A minibinder against a glyoxalase/fosfomycin resistance/dioxygenase domain protein

The target is a glyoxalase/fosfomycin resistance/dioxygenase domain-containing protein from Candidatus Pelagibacterales, and the binder is a 65-residue minibinder.

Target sequence: MKGFVMIGTNDLESSAKFYDKLLDIIGLKAIYSDNKRIGYAHRDEDDVEFYVTKPANGDVATCGNGTQVSFSTDSREKVNNFHKVGMDIGGKNEGLPGIRPSGGDVYYAYVRDLDGNKICAYTNSEI
Starting binder sequence: GRRRRYTFRIRADNGSSEVLTKVGPASSAAFRAFDKRATDVFDAFLAANPDADYRPPVSFEYVDQ

Folding the sequences together gives this model.
Amino acid sequence: MKGFVMIGTNDLESSAKFYDKLLDIIGLKAIYSDNKRIGYAHRDEDDVEFYVTKPANGDVATCGNGTQVSFSTDSREKVNNFHKVGMDIGGKNEGLPGIRPSGGDVYYAYVRDLDGNKICAYTNSEI
Amino acid sequence: GRRRRYTFRIRADNGSSEVLTKVGPASSAAFRAFDKRATDVFDAFLAANPDADYRPPVSFEYVDQ
């Protein structure tokens, strides 16, 4: 992505633990952190592509209906593990690993994070 | 049109497992029906096995026949 996405949380410490584990599966690590937000990038990247933040207006974080953040991966195994780890660390199932008719052969999995944000891992790889 | 075999599989470390298979049309409606059923089976499996770890792949797939 040539930019970044930002999602809100009501408990930054808990979200940091969640995303440290979840995003490690697909090659991202935290490269920015302060008392308001944490930023993740792929291991070889200098620019954050994904932030988890306390809302700027100080109100309760919400997740928008119809909003989703999707991460590309390089294998179906990583998509499966992303879903499994997400479930293990307190996420909720939002879509079992598999292909979808509208996505051709693209392989997806979906979890809801601790704040209800919809997070997707996918791959164009057939393996 | 073509028919597809929709398959869902899950296996836990306590030896419990479920396989759900259905043959139907290669359509969005058939996929959504199977997806709903597979999700119900998945949720029931986790509820019945709260202390067991389940192994990847927890997968939802279909193949042409």

The site combines helical target residues Asn80, His83, Lys84 and Met87, strand residue Asn93, and a stretch from Leu96 to Pro101 that is mostly loop. In the starting design, binder Phe42, on helix 1, rests against His83, Met87, Asn93 and Leu96. Phe8, on strand 1, also meets Leu96, while Phe31, on helix 1, covers Arg100 and Pro101. Strand 3 supplies the rest: Tyr54 and Pro56 lie against Lys84, Pro57 against Asn80, Phe60 against Gly98 and Tyr62 against Ile99. The backbones of Phe60 and target Pro97 are hydrogen-bonded, and Asp53 forms a salt bridge with Lys84, though target Asp88 places a like charge nearby.

No binding has been measured here: the structures and the verdicts on each variant are all computed predictions. Each variant is compared with the parent, the best design so far, which at first is the starting design.

1. V58I+F60Y changes two strand 3 residues of the binder, and the pair is expected to hurt binding. The starting design remains the parent. There, Val58 only grazes target Asn80 and Pro97, while Phe60 lies against Gly98 and pairs through its backbone with Pro97. The variant has no reliably predicted placement, so its new contacts cannot be read. Nor can the loss be assigned to either mutation from this pair alone.

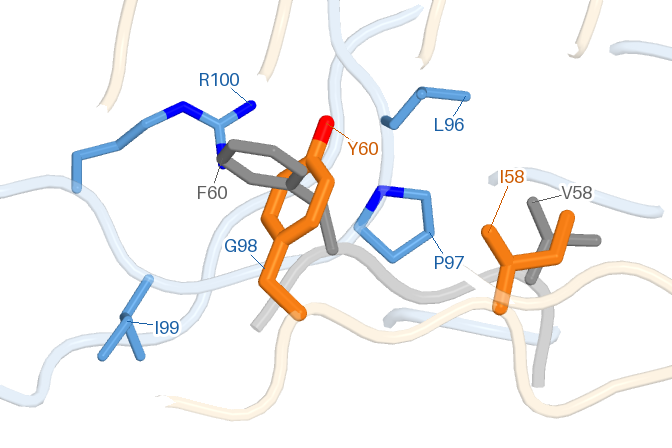
Close-up of V58I and F60Y, old side chains gray and new ones orange, laid onto the earlier design's pose beside target Leu96, Pro97, Gly98, Ile99 and Arg100 in blue. Only one of the repeated predictions is pictured each time, with dashes for its possible hydrogen bonds; the text counts only contacts that most of the models share.

2. F31Y+V58I joins a helix 1 mutation to one on strand 3; together they are computed to be unfavorable, and the parent is kept. Phe31 covers target Arg100 and Pro101 in the parent, whereas Val58 makes only slight contact with Asn80 and Pro97. Tyrosine keeps the aromatic ring of phenylalanine and adds a polar hydroxyl. Again the model gives no dependable placement, and the pair does not show which change matters.

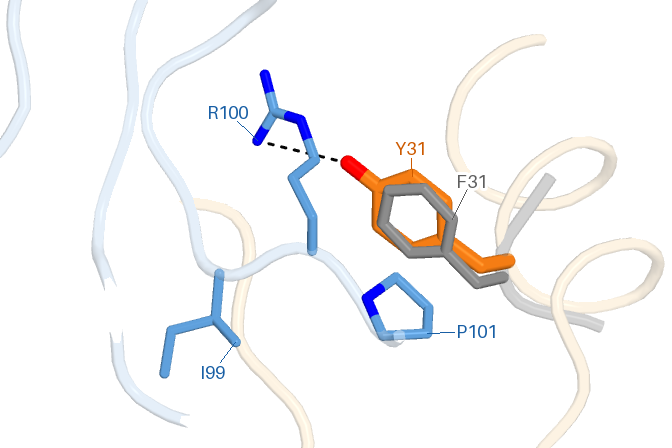
Close-up of F31Y near target Ile99, Arg100 and Pro101.

3. V58I, now alone, is expected to hurt, so the parent does not change. Isoleucine is only slightly larger than valine and equally nonpolar. In this parent, residue 58 has little more than a glancing contact with target Asn80 and Pro97, so the extra bulk may have no good surface to cover. That is an inference, since the variant's own interface is not reliably resolved. The result does show that V58I is unfavorable by itself in this parent.

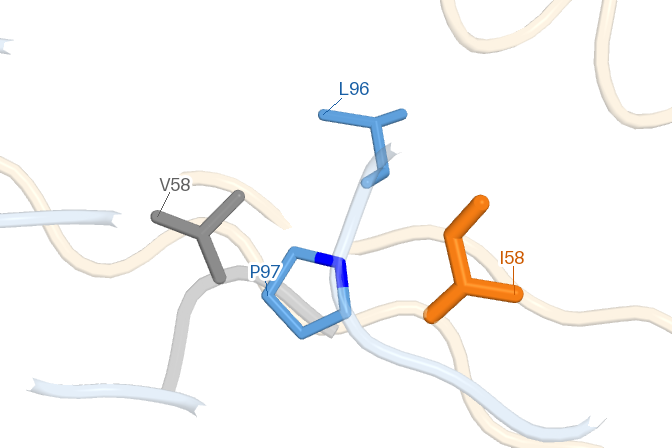
Close-up of V58I, laid onto the earlier design's pose, with target Leu96 and Pro97.

4. F31Y alone is computed to be neutral, about level with the parent, which is retained. Phe31 sits against target Arg100 and Pro101. Tyr31 keeps both contacts and adds a hydrogen bond to Arg100. The shared aromatic ring probably explains why the change is tolerated, while the added hydrogen bond brings no clear predicted gain.

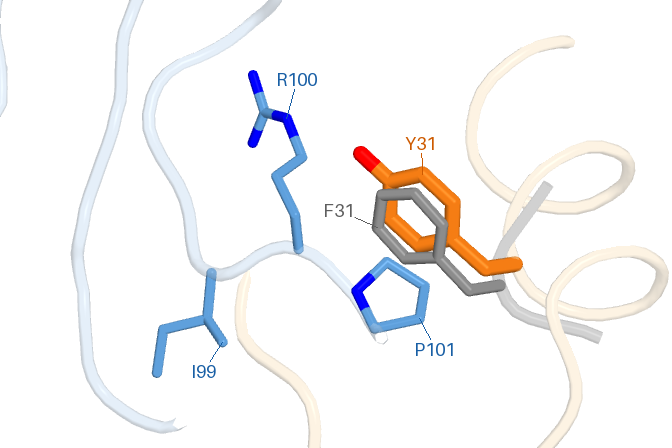
Close-up of F31Y with target Ile99, Arg100 and Pro101.

5. F8L+A38M alters strand 1 and helix 1, and is expected to hurt badly; the parent stands. Both original residues face target Leu96, Phe8 closely and Ala38 only in passing. The variant exchanges an aromatic side chain for a smaller aliphatic one at 8 and puts a longer side chain at 38. Poorer shape matching around Leu96 is a plausible cause, but the new placement is unreliable and the two effects cannot be separated.

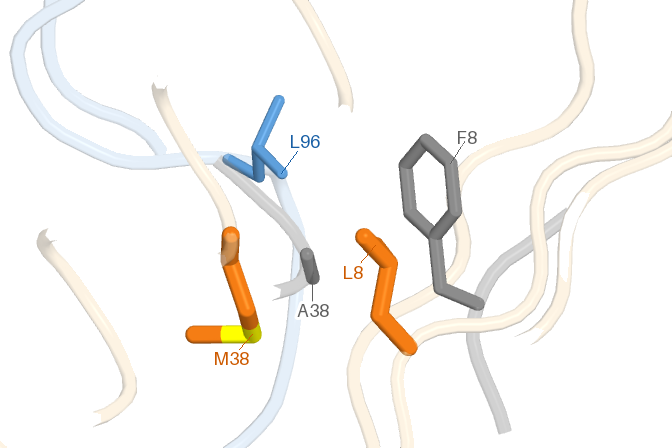
Close-up of F8L and A38M around target Leu96.

6. F42L+S59A, one mutation on helix 1 and one on strand 3, is computed to be unfavorable, leaving the parent in place. Phe42 reaches target His83, Met87, Asn93 and Leu96, the broadest side-chain contact in the design. Ser59 only brushes Pro97 and Tyr107. Leucine stays hydrophobic but offers less surface than phenylalanine, which may weaken the helix's hold. The variant's contacts are not resolved, and S59A may share the blame.

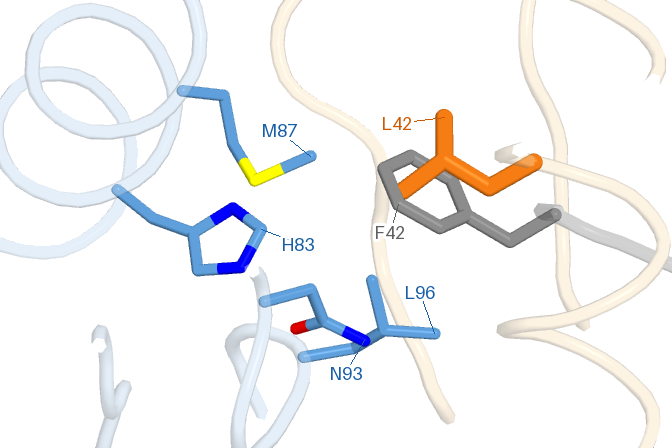
Close-up of F42L with target His83, Met87, Asn93 and Leu96.

7. F42Y makes a single change on helix 1 and is expected to hurt badly, so the parent carries on. Phe42 occupies the same surface of target His83, Met87, Asn93 and Leu96. Tyrosine preserves the ring but adds a hydroxyl, and a polar group may be poorly accommodated where the phenylalanine lies against Met87 and Leu96. No trustworthy placement is available to test that reading. Here, though, the large predicted loss belongs to one mutation.

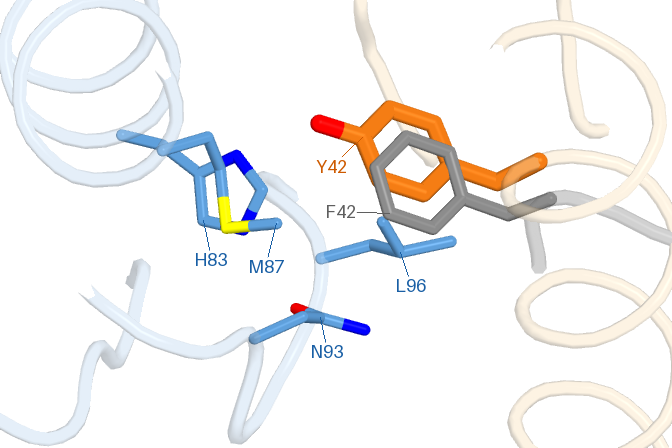
Close-up of F42Y with target His83, Met87, Asn93 and Leu96.

8. P56A+P57E replaces two neighboring prolines on strand 3 and is computed to be strongly favorable; this variant becomes the new parent. Pro56 had rested against target Lys84 and Pro57 against Asn80. After the binder shifts, Ala56 lightly touches Asn80, Pro97 and Tyr107, while Glu57 lies against Tyr107. Val58 now contacts Leu96, and its backbone hydrogen-bonds with those of Pro97 and Ile99. Tyr62 loses Ile99. Removing two rigid prolines may let the strand settle better, but the mutations were not separated.

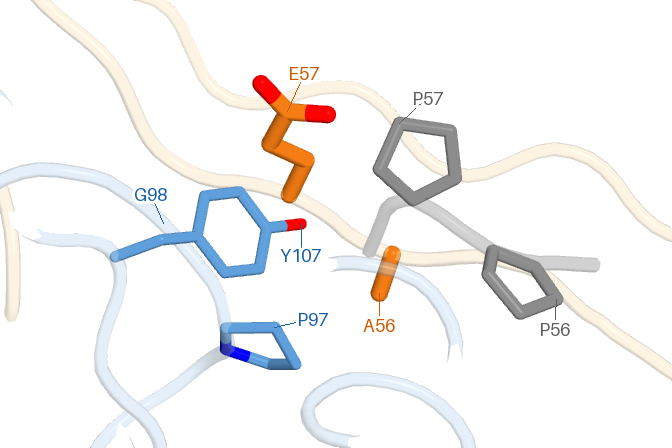
Close-up of P56A and P57E, the old binder laid onto the new pose, with target Pro97, Gly98 and Tyr107.

9. A38E+T39V changes adjacent helix 1 residues in the new parent and is expected to hurt; that parent is kept. Ala38 and Thr39 both make slight contact with target Leu96, and Thr39 also reaches Asn93. Glu38 still grazes Leu96, while Val39 keeps only Asn93. Elsewhere Tyr6 gains Pro101, but Phe42 loses His83. A charged side chain beside nonpolar Leu96 is a likely liability, though T39V may contribute.

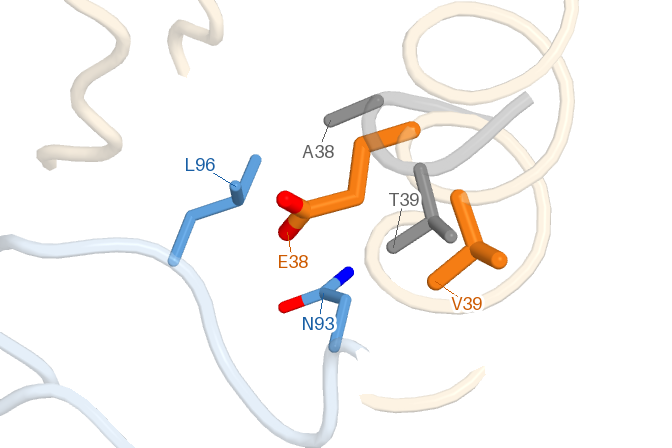
Close-up of A38E and T39V with target Asn93 and Leu96.

10. A38G+F60I pairs a helix 1 mutation with one on strand 3, and is computed to be strongly unfavorable. The parent is unchanged. Gly38 still brushes target Leu96, and Ile60 still touches Ile99, Arg100 and Pro101, as Phe60 does in this parent. Arg4 loses Pro101, however, and Ser59 loses Ile99. Losing the aromatic ring at 60 may matter, but glycine can also loosen a helix, so the cause remains shared.

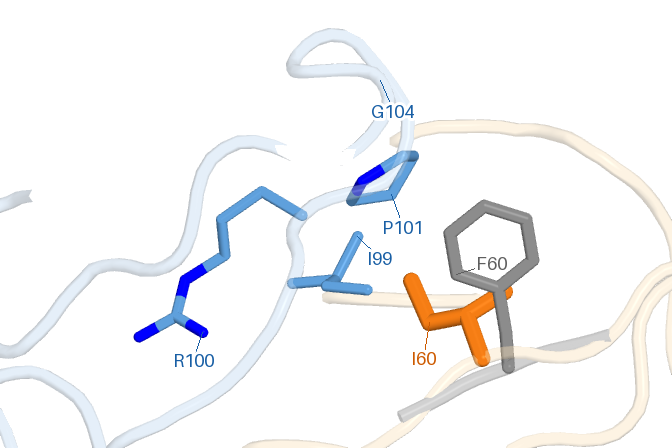
Close-up of F60I with target Ile99, Arg100, Pro101 and Gly104.

11. Y6V+R55P affects strands 1 and 3 and is expected to hurt badly, so the parent holds. Tyr6 has a slight contact with target Pro101, while Arg55 lies against Asn80. Valine removes an aromatic ring, and proline removes a charged side chain while stiffening the backbone. That stiffness may suit strand 3 poorly, but the variant has no dependable placement, and its two mutations cannot be judged apart.

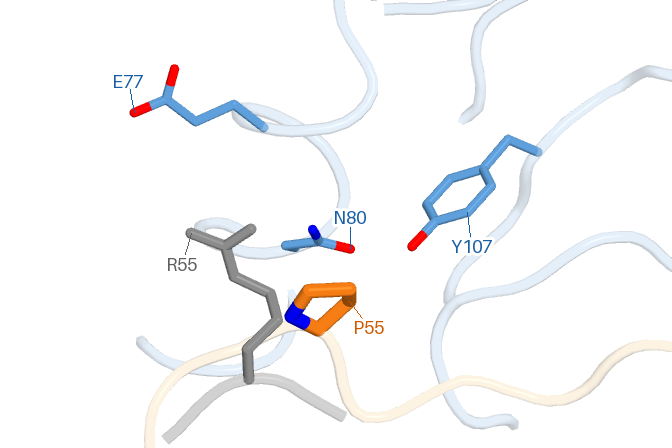
Close-up of R55P with target Glu77, Asn80 and Tyr107.

12. F42K+S59K introduces two lysines, one on helix 1 and one on strand 3; the pair is computed to be strongly unfavorable, and the parent survives. Phe42 covers target His83, Met87, Asn93 and Leu96, while Ser59 sits against Ile99. In the variant the binder adopts a different pose: Lys42 hydrogen-bonds to target Ser33, and the Lys59 side chain to the backbone of target Asp46. Charged lysine is probably a poor substitute for phenylalanine on the original surface, though S59K may also drive the change.

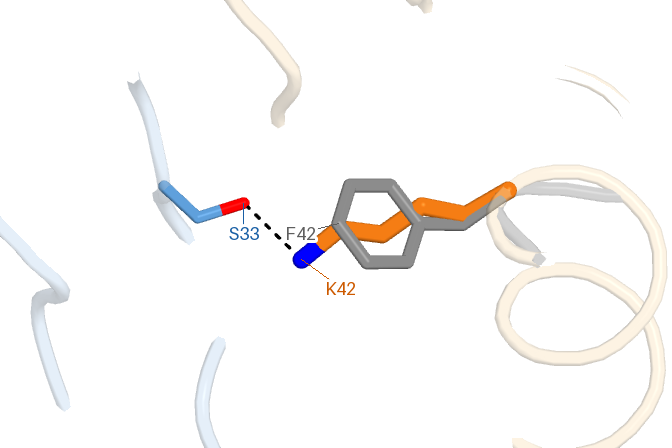
Close-up of F42K, the old binder laid onto the new pose, with target Ser33.

13. R55T+S59I alters two strand 3 positions and is expected to hurt; the parent is not replaced. Arg55 rests against target Asn80, but the shorter Thr55 only grazes it. Ile59 retains the contact Ser59 makes with Ile99. Glu57 exchanges its packing against Tyr107 for a hydrogen bond to the same residue. The reduced reach at 55 may explain part of the loss, but S59I cannot be cleared.

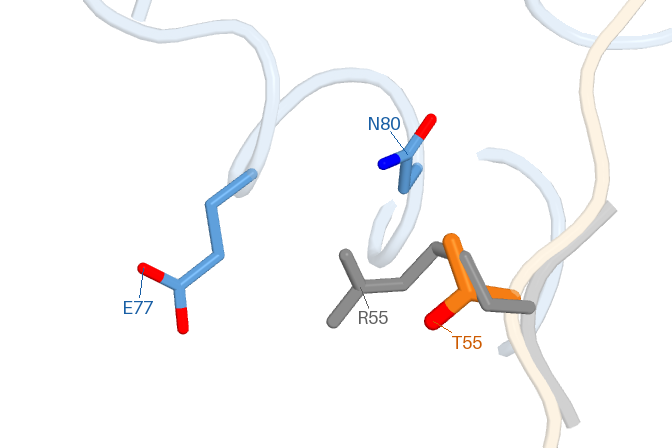
Close-up of R55T with target Glu77 and Asn80.

14. Y54F+F60W swaps aromatic residues for other aromatics on strand 3, and is computed to be unfavorable. The parent continues. Phe54 still lies against target Lys84, as Tyr54 does, and Trp60 meets the same Ile99, Arg100 and Pro101 as Phe60. The contacts therefore do not explain the result, and neither the missing hydroxyl at 54 nor the larger ring system at 60 can be singled out.

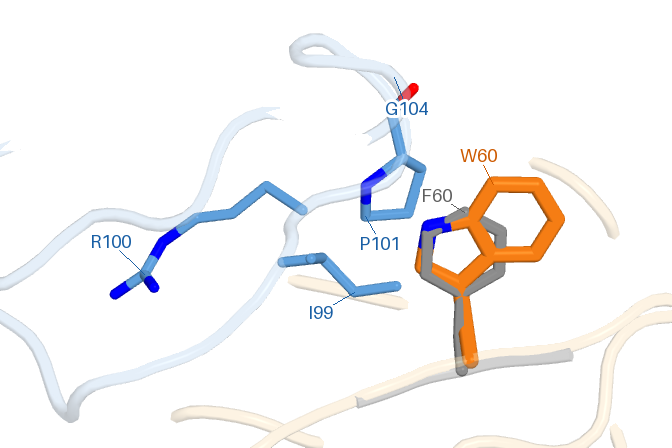
Close-up of F60W with target Ile99, Arg100, Pro101 and Gly104.

15. V23I+F31Y combines a strand 2 mutation with one on helix 1 and is expected to be neutral, so the parent stays. Residue 23 has no lasting contact with the target either before or after. Tyr31 keeps Phe31's contacts with target Arg100 and Pro101 and hydrogen-bonds to Arg100. As both versions of residue 31 present an aromatic ring to the same surface, a level result is reasonable.

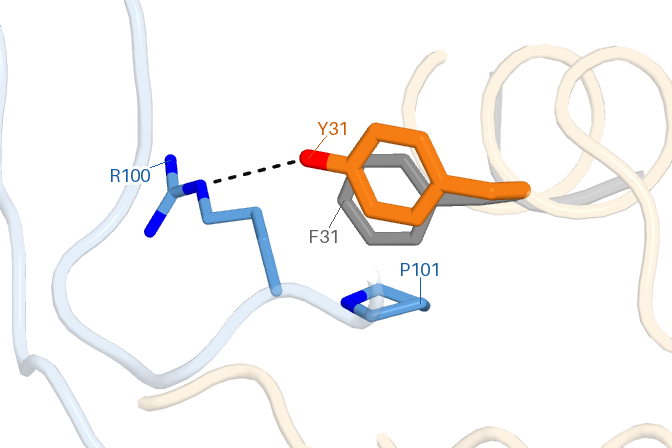
Close-up of F31Y with target Arg100 and Pro101.

16. R4L+A56L puts leucines on strands 1 and 3 and is computed to be strongly unfavorable; the parent is retained. Leu4 still sits against target Pro101, as Arg4 does. Leu56 lies against Leu96 and Pro97, where Ala56 had only light contacts with Asn80, Pro97 and Tyr107. Meanwhile Glu57 loses Tyr107 and Ser59 loses Ile99. The bulk of Leu56 may disturb its strand neighbors, but R4L could also be responsible.

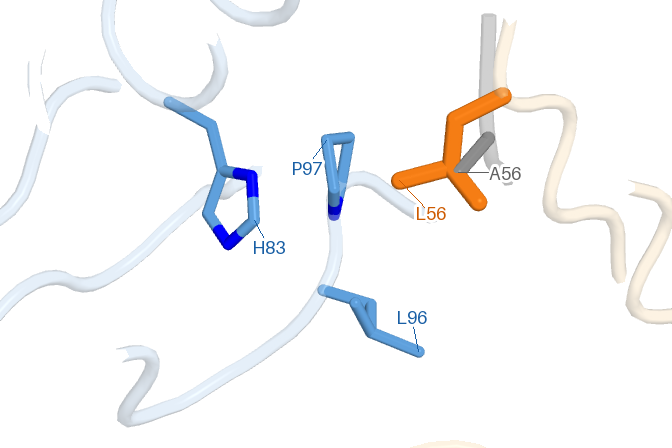
Close-up of A56L with target His83, Leu96 and Pro97.

17. V58I returns as a single mutation, now in the parent carrying Ala56 and Glu57, and is expected to help; it becomes the new parent. Val58 here already lies against target Leu96, with its backbone hydrogen-bonded to those of Pro97 and Ile99. Ile58 keeps all of this. Its slightly larger nonpolar side chain probably covers Leu96 a little better, a surface that residue 58 did not contact in the starting design.

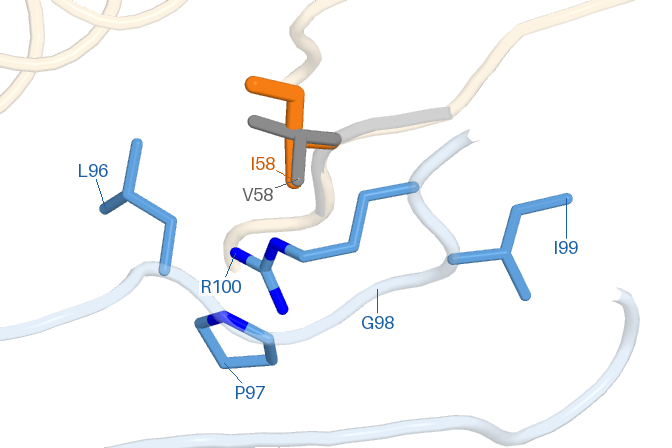
Close-up of V58I with target Leu96, Pro97, Gly98, Ile99 and Arg100.

18. F31Y is tried alone in the Ile58 parent and is computed to make no real difference, so the parent remains. Both Phe31 and Tyr31 lie against target Arg100 and Pro101, and this time no hydrogen bond to Arg100 appears. The aromatic ring common to both residues is probably what counts at this position.

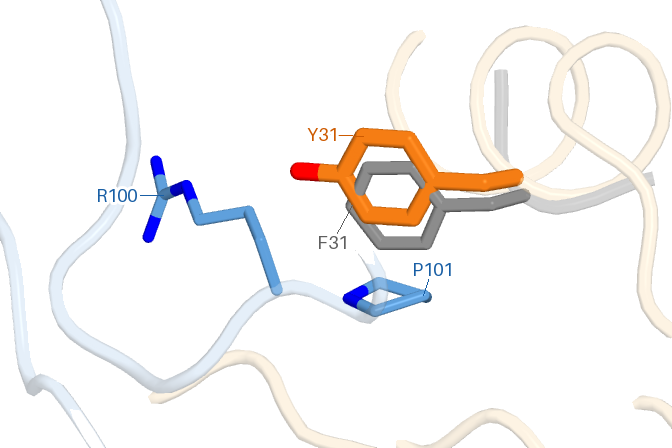
Close-up of F31Y with target Arg100 and Pro101.

19. S28D+F60Y pairs a helix 1 mutation with one on strand 3 and is expected to help, so this variant becomes the parent. Residue 28 has no steady target contact as serine or as aspartate. Tyr60 keeps Phe60's contacts with target Ile99, Arg100 and Pro101. The salt bridge from Asp53 to Lys84 disappears, so the listed contacts do not account for the gain, which cannot be divided between the two mutations.

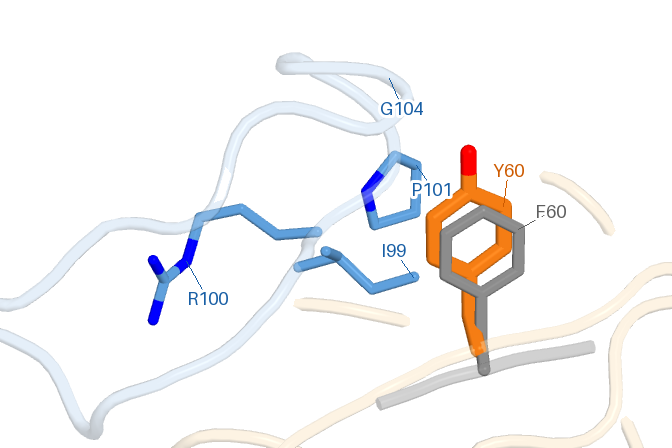
Close-up of F60Y with target Ile99, Arg100, Pro101 and Gly104.

The last variant, S28D+F60Y, is the best design overall, and is predicted to be far better than the starting design. It carries S28D, P56A, P57E, V58I and F60Y.

Final binder sequence: GRRRRYTFRIRADNGSSEVLTKVGPASDAAFRAFDKRATDVFDAFLAANPDADYRAEISYEYVDQ

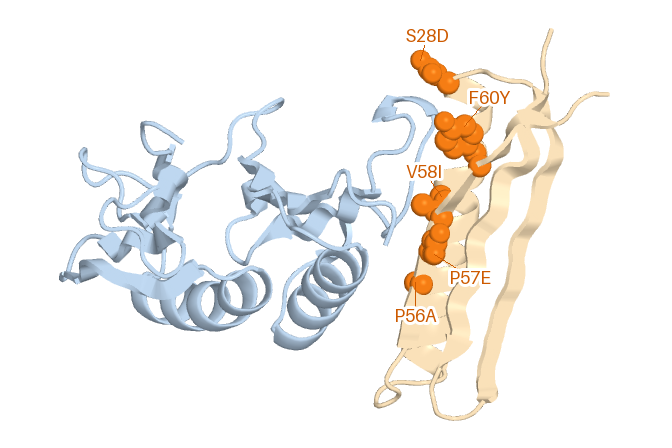
The whole final complex, target pale blue and binder pale orange, with side chains that differ from the start shown as orange spheres.

What this target wants from a binder, as far as the predictions go, is a hydrophobic helix anchor beside a well-seated edge of strand 3. Position 42 carries the anchor, against target His83, Met87, Asn93 and Leu96. The predictions favor phenylalanine there: tyrosine alone is strongly unfavorable, while leucine and lysine fare poorly in pairs. Phe8 also meets Leu96, and its only replacement, leucine, was tested alongside A38M. Small alanine at 38 looks prudent, though every change there came with a partner.

On strand 3, the predictions favor Ala56 and Glu57 together over the two prolines. Position 58 wants a branched nonpolar side chain against Leu96, with its backbone hydrogen-bonded to Pro97 and Ile99. Isoleucine is favored over valine only once the strand is seated this way, so the same mutation can change its value with the pose. Position 60 suits an aromatic ring against Ile99, Arg100 and Pro101. Tyrosine belongs to the best design, whereas isoleucine and tryptophan appear only in losing pairs. Position 31 also accepts either phenylalanine or tyrosine against Arg100 and Pro101.

The predictions advise caution with proline or threonine at 55, leucine at 56 and lysine at 59, although none was tested alone. They also caution against judging a mutation by its contact list: similar contacts accompany both gains and losses here, and the best design does without the salt bridge to Lys84.